Researcher: The target is Protein yippee-like, from Ustilaginaceae: MSSVSSPASSSSSNWSSIPPSSSCAAPIVSMLDWLPESAPRYVCADCGTHLALQDELISKSFSGRDGKAYLFSSTLNTTLGAKEDRHLLTGIHTVCDLACKGCAKTLGWYYCKAWDSSQKYKEGKSIMEKVNLTKVNAW

The starting minibinder is: MSELIKILKEIEDVDDLFDKRPELAKEFVKNGMPKKEAKRLVDKIAREPTPLEENKKLVIKYYKANQ

Predicted starting complex, target first:
């Protein structure tokens, strides 16, 4: 029995313009992916959309706009807004707003480029404000 | 400066940093910064998206620059 029919890694390889498959009729590979219930994870505080594994959390020690912010190596079920340059006290950063795919709430931002060499560790990573997250433990 | 360092040592996490903004601002005012400017600066430093220890270094940096 082929129980491996669910992983669609090859279809997401985007080697060419994906023809408009009948995605409405397909087993709607939900644009909202699900994280294992056995893994500690963060979900959107407003809608419960799965946003990140705890294992992707790099730091809980960042400041944000309204308090704590968390730095993640990757996120799930998020969308990126337009690139913009922000002149932060730590230097110029090119960022995109990061929003929940489930409810469109702005969660934080994604670091496209950090111009100061001491800040380059942020590139390719995301900040999500703690107030936008709910932690879900396996236990 | 010694009072500033004492306040910074009491800050153990970002929530403490946000709570201590008034005390930090008072130290900037004592050092000659106008009150409204001190409050804006401290708020901007606290919201800088960086690790907590970098926020503390920024406080010291701008305090020294206010001399």
């Amino acid at each position: 029995m082929s129980s491996v029919s669910s992983p669609a890694s090859s279809s997401s390889s985007n080697w060419s313009s994906i023809p408009p498959s009948s995605s409405c009729a397909a087993p709607i590979v939900s644009m909202l992916d699900w994280l294992p219930e056995s893994a500690p994870r963060y979900v959107c505080a407003d809608c419960g959309t799965h946003l990140a594994l705890q294992d992707e959390l790099i730091s809980k020690s960042f400041s944000g706009r309204d308090g704590k912010a968390y730095l993640f190596s990757s996120t799930l079920n998020t969308t990126l807004g337009a690139k913009e340059d922000r002149h932060l006290l730590t230097g110029i950063h090119t960022v995109c707003d990061l929003a929940c795919k489930g409810c469109a709430k702005t969660l934080g931002w994604y670091y496209c480029k950090a111009w100061d060499s001491s800040q380059k560790y942020k590139e390719g990573k995301s900040i999500m404000e703690k107030v936008n997250l709910t932690k879900v433990n396996a236990w | 400066m010694s009072e500033l360092i004492k306040i910074l040592k009491e800050i153990e996490d970002v929530d403490d940093l946000f709570d201590k903004r008034p005390e930090l601002a008072k130290e900037f005012v004592k050092n000659g910064m106008p009150k409204k400017e001190a409050k804006r600066l401290v708020d901007k430093i606290a919201r800088e998206p960086t690790p907590l220890e970098e926020n503390k270094k920024l406080v010291i940096k701008y305090y020294k620059a206010n001399q």

Structures and binding outcomes here are all computed, with each verdict resting on a predicted interface rather than a measurement.

Suppose A46P+E48Y goes into the binder. What happens to its binding?

Modeller: It is predicted to weaken sharply, with no reliable placement on the target. In the starting binder, the A46 backbone hydrogen-bonds to target S63, while E48 packs against target L88, L89 and T90 and hydrogen-bonds to the last two. Proline could distort helix 3 and tyrosine could crowd that loop, but their effects can't be separated.

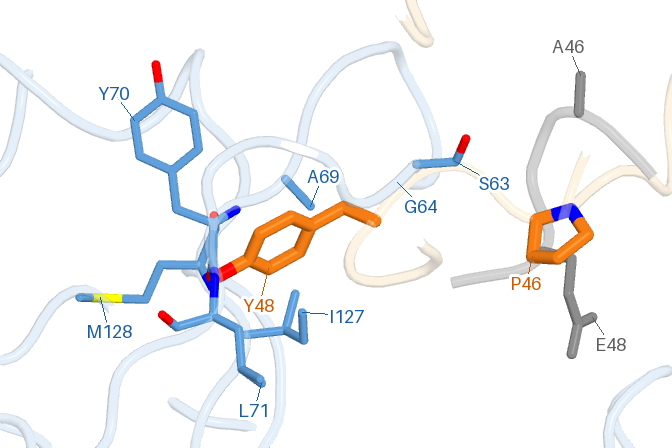
A46P+E48Y overlaid on the earlier pose near target S63, G64 and Y70, with old side chains gray, new ones orange and target residues blue. Each close-up shows one of several predicted models, with close polar atoms joined by dashes; the description keeps to bonds found in a majority of the models.

Researcher: Does the binder attach better after L52E?

Modeller: Yes, it is predicted to attach better, and this becomes the current lead. Position 52, in helix 4, makes the same backbone-to-backbone hydrogen bond with target S61 either way, so the contacts don't explain the gain. Glutamate may simply suit an exposed spot better than leucine.

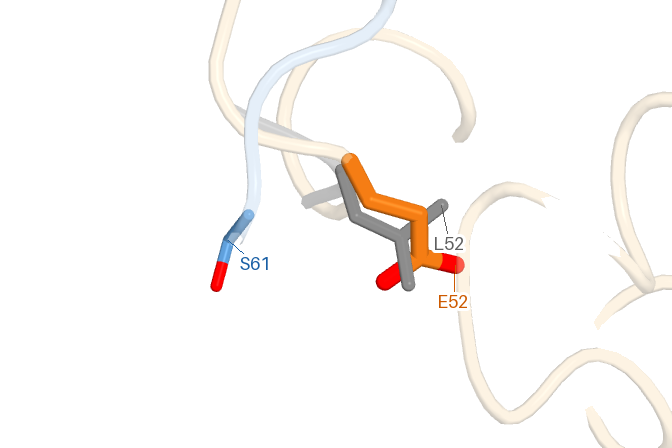
L52E beside target S61.

Researcher: Does the A46K variant bind more tightly than the current lead?

Modeller: No, predicted binding is far weaker, and the docking becomes uncertain. Binder A46 bonds to target S63 through its backbone, which lysine could in principle also do. I infer that this part of helix 3 needs a compact residue.

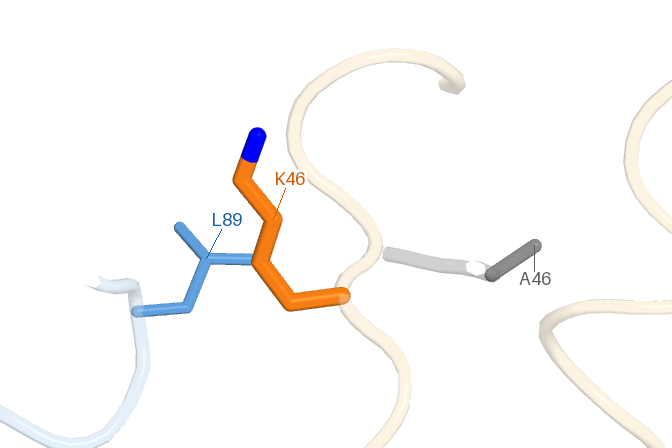
A46K overlaid on the earlier pose, with target L89.

Researcher: Would F18L leave the binder binding any differently?

Modeller: Yes, much more weakly in the prediction. F18, in helix 2, rests against target D66 and G67, whereas leucine only grazes G67. Binder R47 also loses its packing on target R65. A flat ring probably covers this glycine-containing loop better than a shorter, branched side chain.

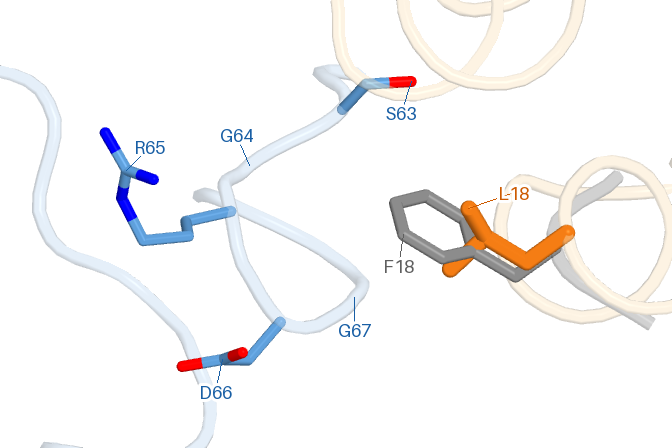
F18L beside the target loop from S63 to G67.

Researcher: Is I45V+E48N worth synthesizing if I want tighter binding?

Modeller: No, it probably binds far worse, and no dependable complex emerges. Binder I45 in helix 3 and E48 in the following loop both contact target L89. Shortening both may leave that leucine poorly covered, though this variant can't assign the loss to either.

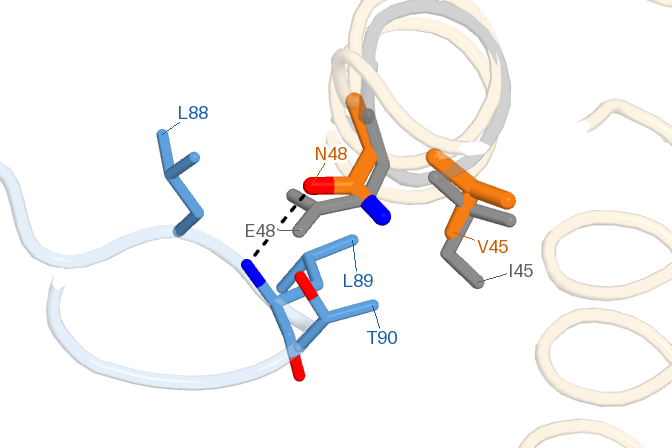
I45V+E48N with target L88, L89 and T90.

Researcher: Suppose we introduce K44P. What follows?

Modeller: Binding is expected to drop steeply, with no trustworthy binding arrangement. Binder K44 lies against target L89 from within helix 3. Proline lacks the amide hydrogen that helical bonding needs, so it may disrupt the helix that also presents I45, A46 and R47.

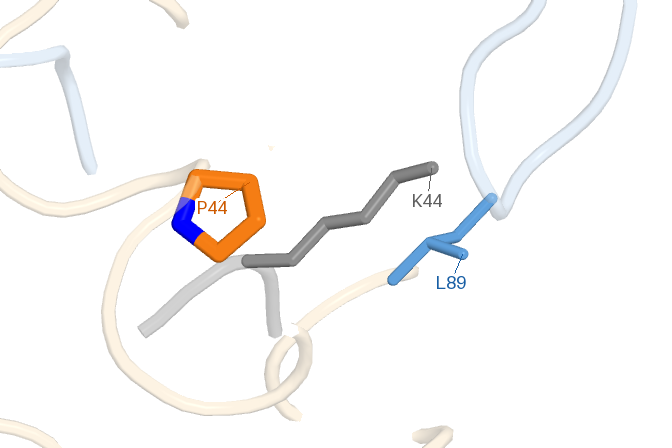
K44P overlaid on the earlier pose, with target L89.

Researcher: After T50V, does the binder hold the target better?

Modeller: Yes, the prediction improves, so T50V joins L52E in the current lead. This binder loop position keeps its backbone-to-backbone hydrogen bond with target S63. Valine preserves threonine's branched shape while replacing the hydroxyl with a methyl, which might suit the neighbourhood of target F62, but no new contact confirms that.

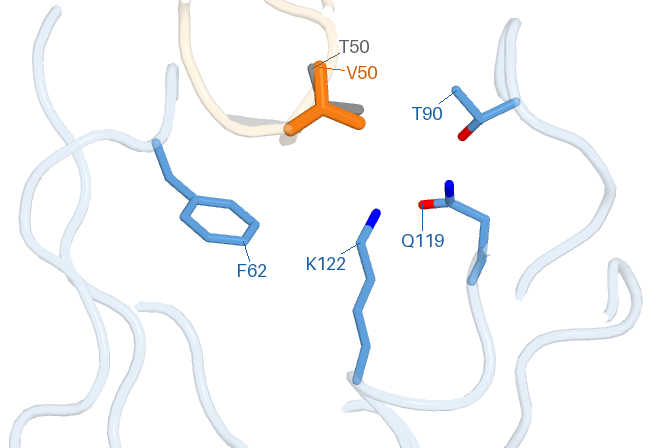
T50V with target F62, T90, Q119 and K122.

Researcher: Is the N55H variant a tighter binder than the current lead?

Modeller: No, its modelled binding is much weaker. Both asparagine and histidine hydrogen-bond to target S63 from helix 4, so the contacts leave the loss unexplained. The larger ring may make that bond only with less favourable geometry.

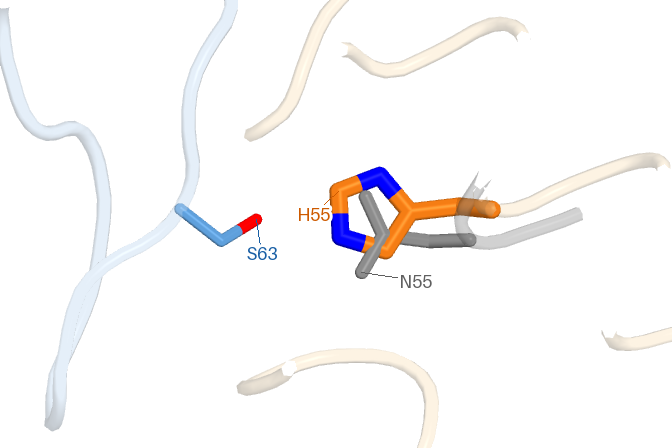
N55H beside target S63.

Researcher: Would P51Q+N55Q make any difference to binding?

Modeller: Yes, it is predicted to be far weaker, with the binder's position unresolved. In the current lead, P51 packs against target F62 and N55 bonds to target S63. Glutamine at 51 could loosen the loop, and at 55 it could overreach the serine. Either or both may be responsible.

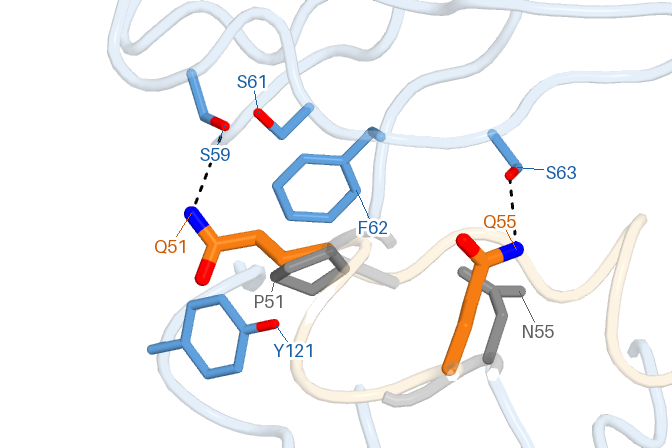
P51Q+N55Q near target S61, F62, S63 and Y121.

Researcher: Is R21K worth making for tighter binding?

Modeller: Probably not, as predicted binding is about the same. Neither residue makes a lasting target contact from this position in helix 2, and the positive charge is preserved. The current lead keeps R21.

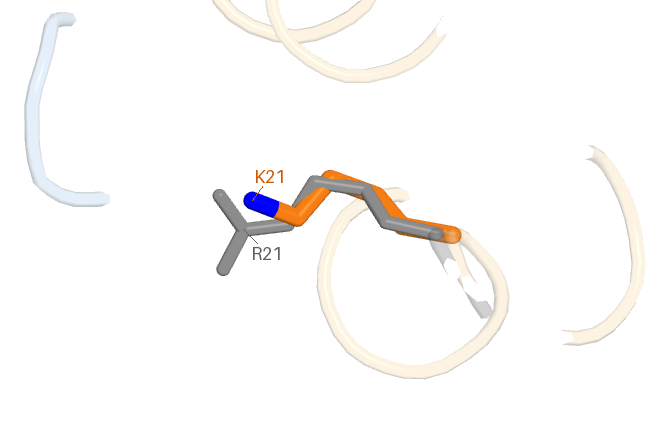
R21K, with no target residue near enough to draw.

Researcher: What would happen with F18Y?

Modeller: Binding would likely weaken. In the current lead, F18 packs against target R65 and G67. Tyrosine packs against D66 and G67 and adds hydrogen bonds to the target backbone at G64, R65 and G67. Those may not repay the cost of pulling a hydroxyl away from water. Alongside F18L, this suggests that the loop prefers an aromatic ring without a polar tip.

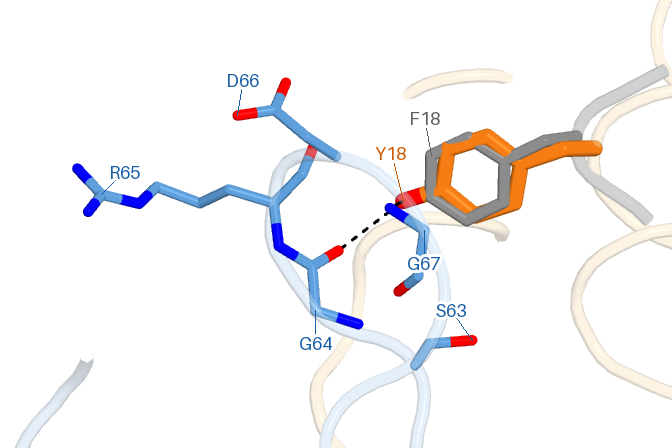
F18Y beside the target loop from S63 to G67.

Researcher: Does K44I make the binder attach better?

Modeller: No, it is expected to attach about as before, so K44 stays. Isoleucine packs against target L89 just as lysine does. The contact seems to need only a stretch of hydrocarbon on an intact helix, with the charge mattering little.

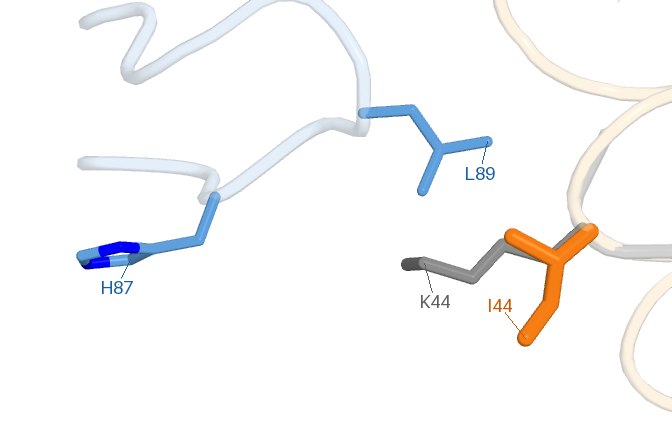
K44I with target H87 and L89.

Researcher: Against the current lead, does E48N+A65E bind more tightly?

Modeller: Yes, the computed binding is tighter, and both substitutions carry forward. Binder N48 keeps only the packing on target L89, giving up glutamate's hydrogen bonds and its contacts with L88 and T90. Binder position 65, in helix 4, has no persistent target contact before or after. The contacts don't account for the gain, and neither substitution can take the credit alone. Since N48 is tolerated here, I45V looks more suspect in the earlier pair, although the background differs.

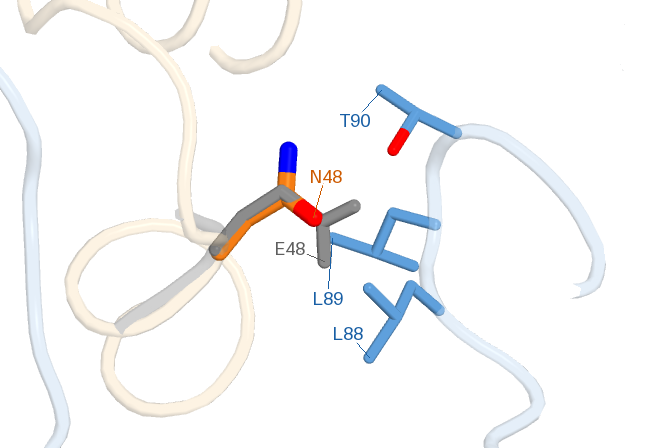
E48N with target L88, L89 and T90.

Researcher: Would V14I+A46I change how the binder binds?

Modeller: Yes, predicted binding falls a long way, leaving no convincing docked structure. Binder V14, in helix 2, nestles against target S63, G67 and K68, and the A46 backbone bonds to that same serine. Both substitutions add bulk where space may be tight. That agrees with A46K, but leaves the effect of V14I alone unknown.

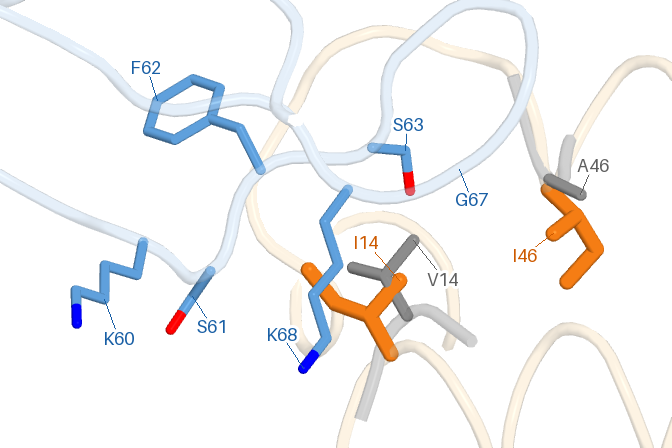
V14I+A46I near target F62, S63, G67 and K68.

Researcher: If tighter binding is the goal, should I synthesize D13W+D15S?

Modeller: No, it is likely to bind much worse, and its orientation on the target is unclear. Binder D13, in a loop, and D15, in helix 2, each pack against target K68 and form a salt bridge with it. Neither replacement is charged, so losing that pairing is a plausible cause, though tryptophan's bulk may contribute.

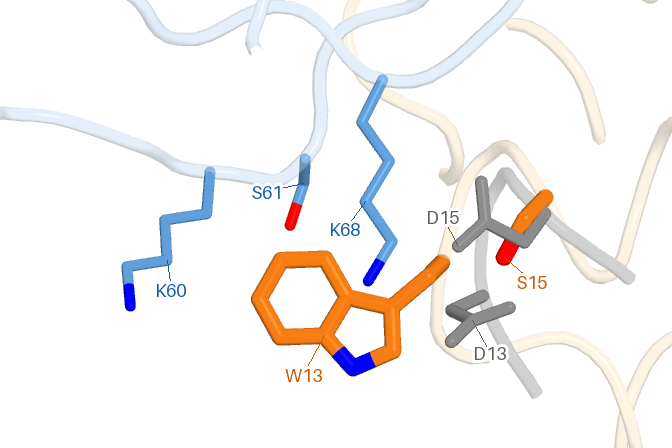
D13W+D15S with target K60, S61 and K68.

Researcher: Suppose E54K is introduced. How does binding respond?

Modeller: It would probably weaken greatly, with no well-defined complex. Binder E54, in helix 4, only brushes target Q119 and Y121, too little to explain such a loss. Reversing its charge might repel target K122 or disturb the binder's own helix.

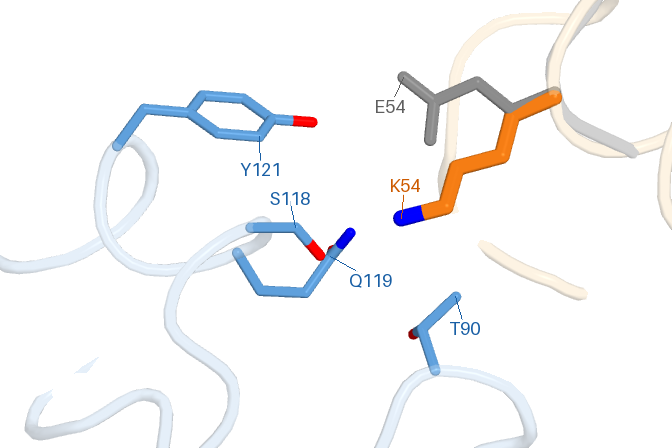
E54K overlaid on the earlier pose, with target T90, S118, Q119 and Y121.

Researcher: Which design comes out best overall?

Modeller: The one carrying E48N+T50V+L52E+A65E, which has a confidently modelled interface and is predicted to bind far better than the starting binder. Its sequence is: MSELIKILKEIEDVDDLFDKRPELAKEFVKNGMPKKEAKRLVDKIARNPVPEEENKKLVIKYYKENQ

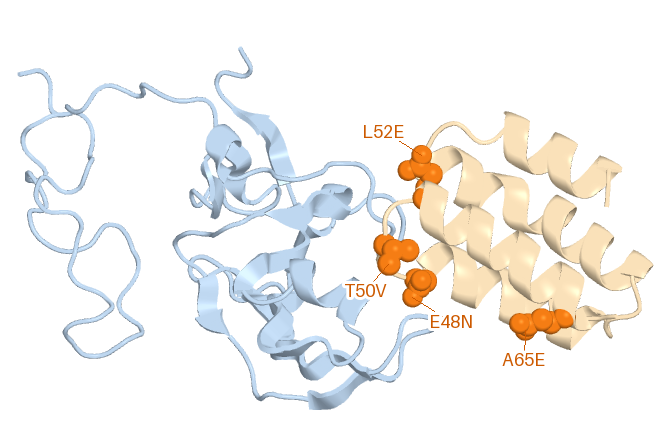
The whole final complex, with the target pale blue, the binder pale orange and side chains that differ from the start as orange spheres.

Researcher: What does this target want from a binder?

Modeller: The predictions favour a close fit along the target loop from S61 to K68. Binder positions 46, 50 and 52 hold target S63 and S61 through backbone hydrogen bonds, with small alanine preferred at 46, valine at 50 and glutamate at 52. Asparagine at 55 also bonds to S63. Phenylalanine at 18 and valine at 14 cover the turn around target G67, R47 engages target R65, and aspartates at 13 and 15 pair with target K68.

The neighbouring hydrophobic patch takes hydrocarbon contacts. Binder K44, I45, N48 and L58 surround target L89, with isoleucine serving about as well at 44. Binder P49 meets target L88 and W109 and bonds through its backbone to K122, while P51 rests on target F62.

The predictions argue against proline in helix 3, larger residues at 46 or 55, leucine or tyrosine at 18, lysine at 54, and removing both aspartates, though some of that evidence comes from paired substitutions. They also give no reason to chase extra hydrogen bonds for their own sake, since none of the improved variants gains one at a substituted position.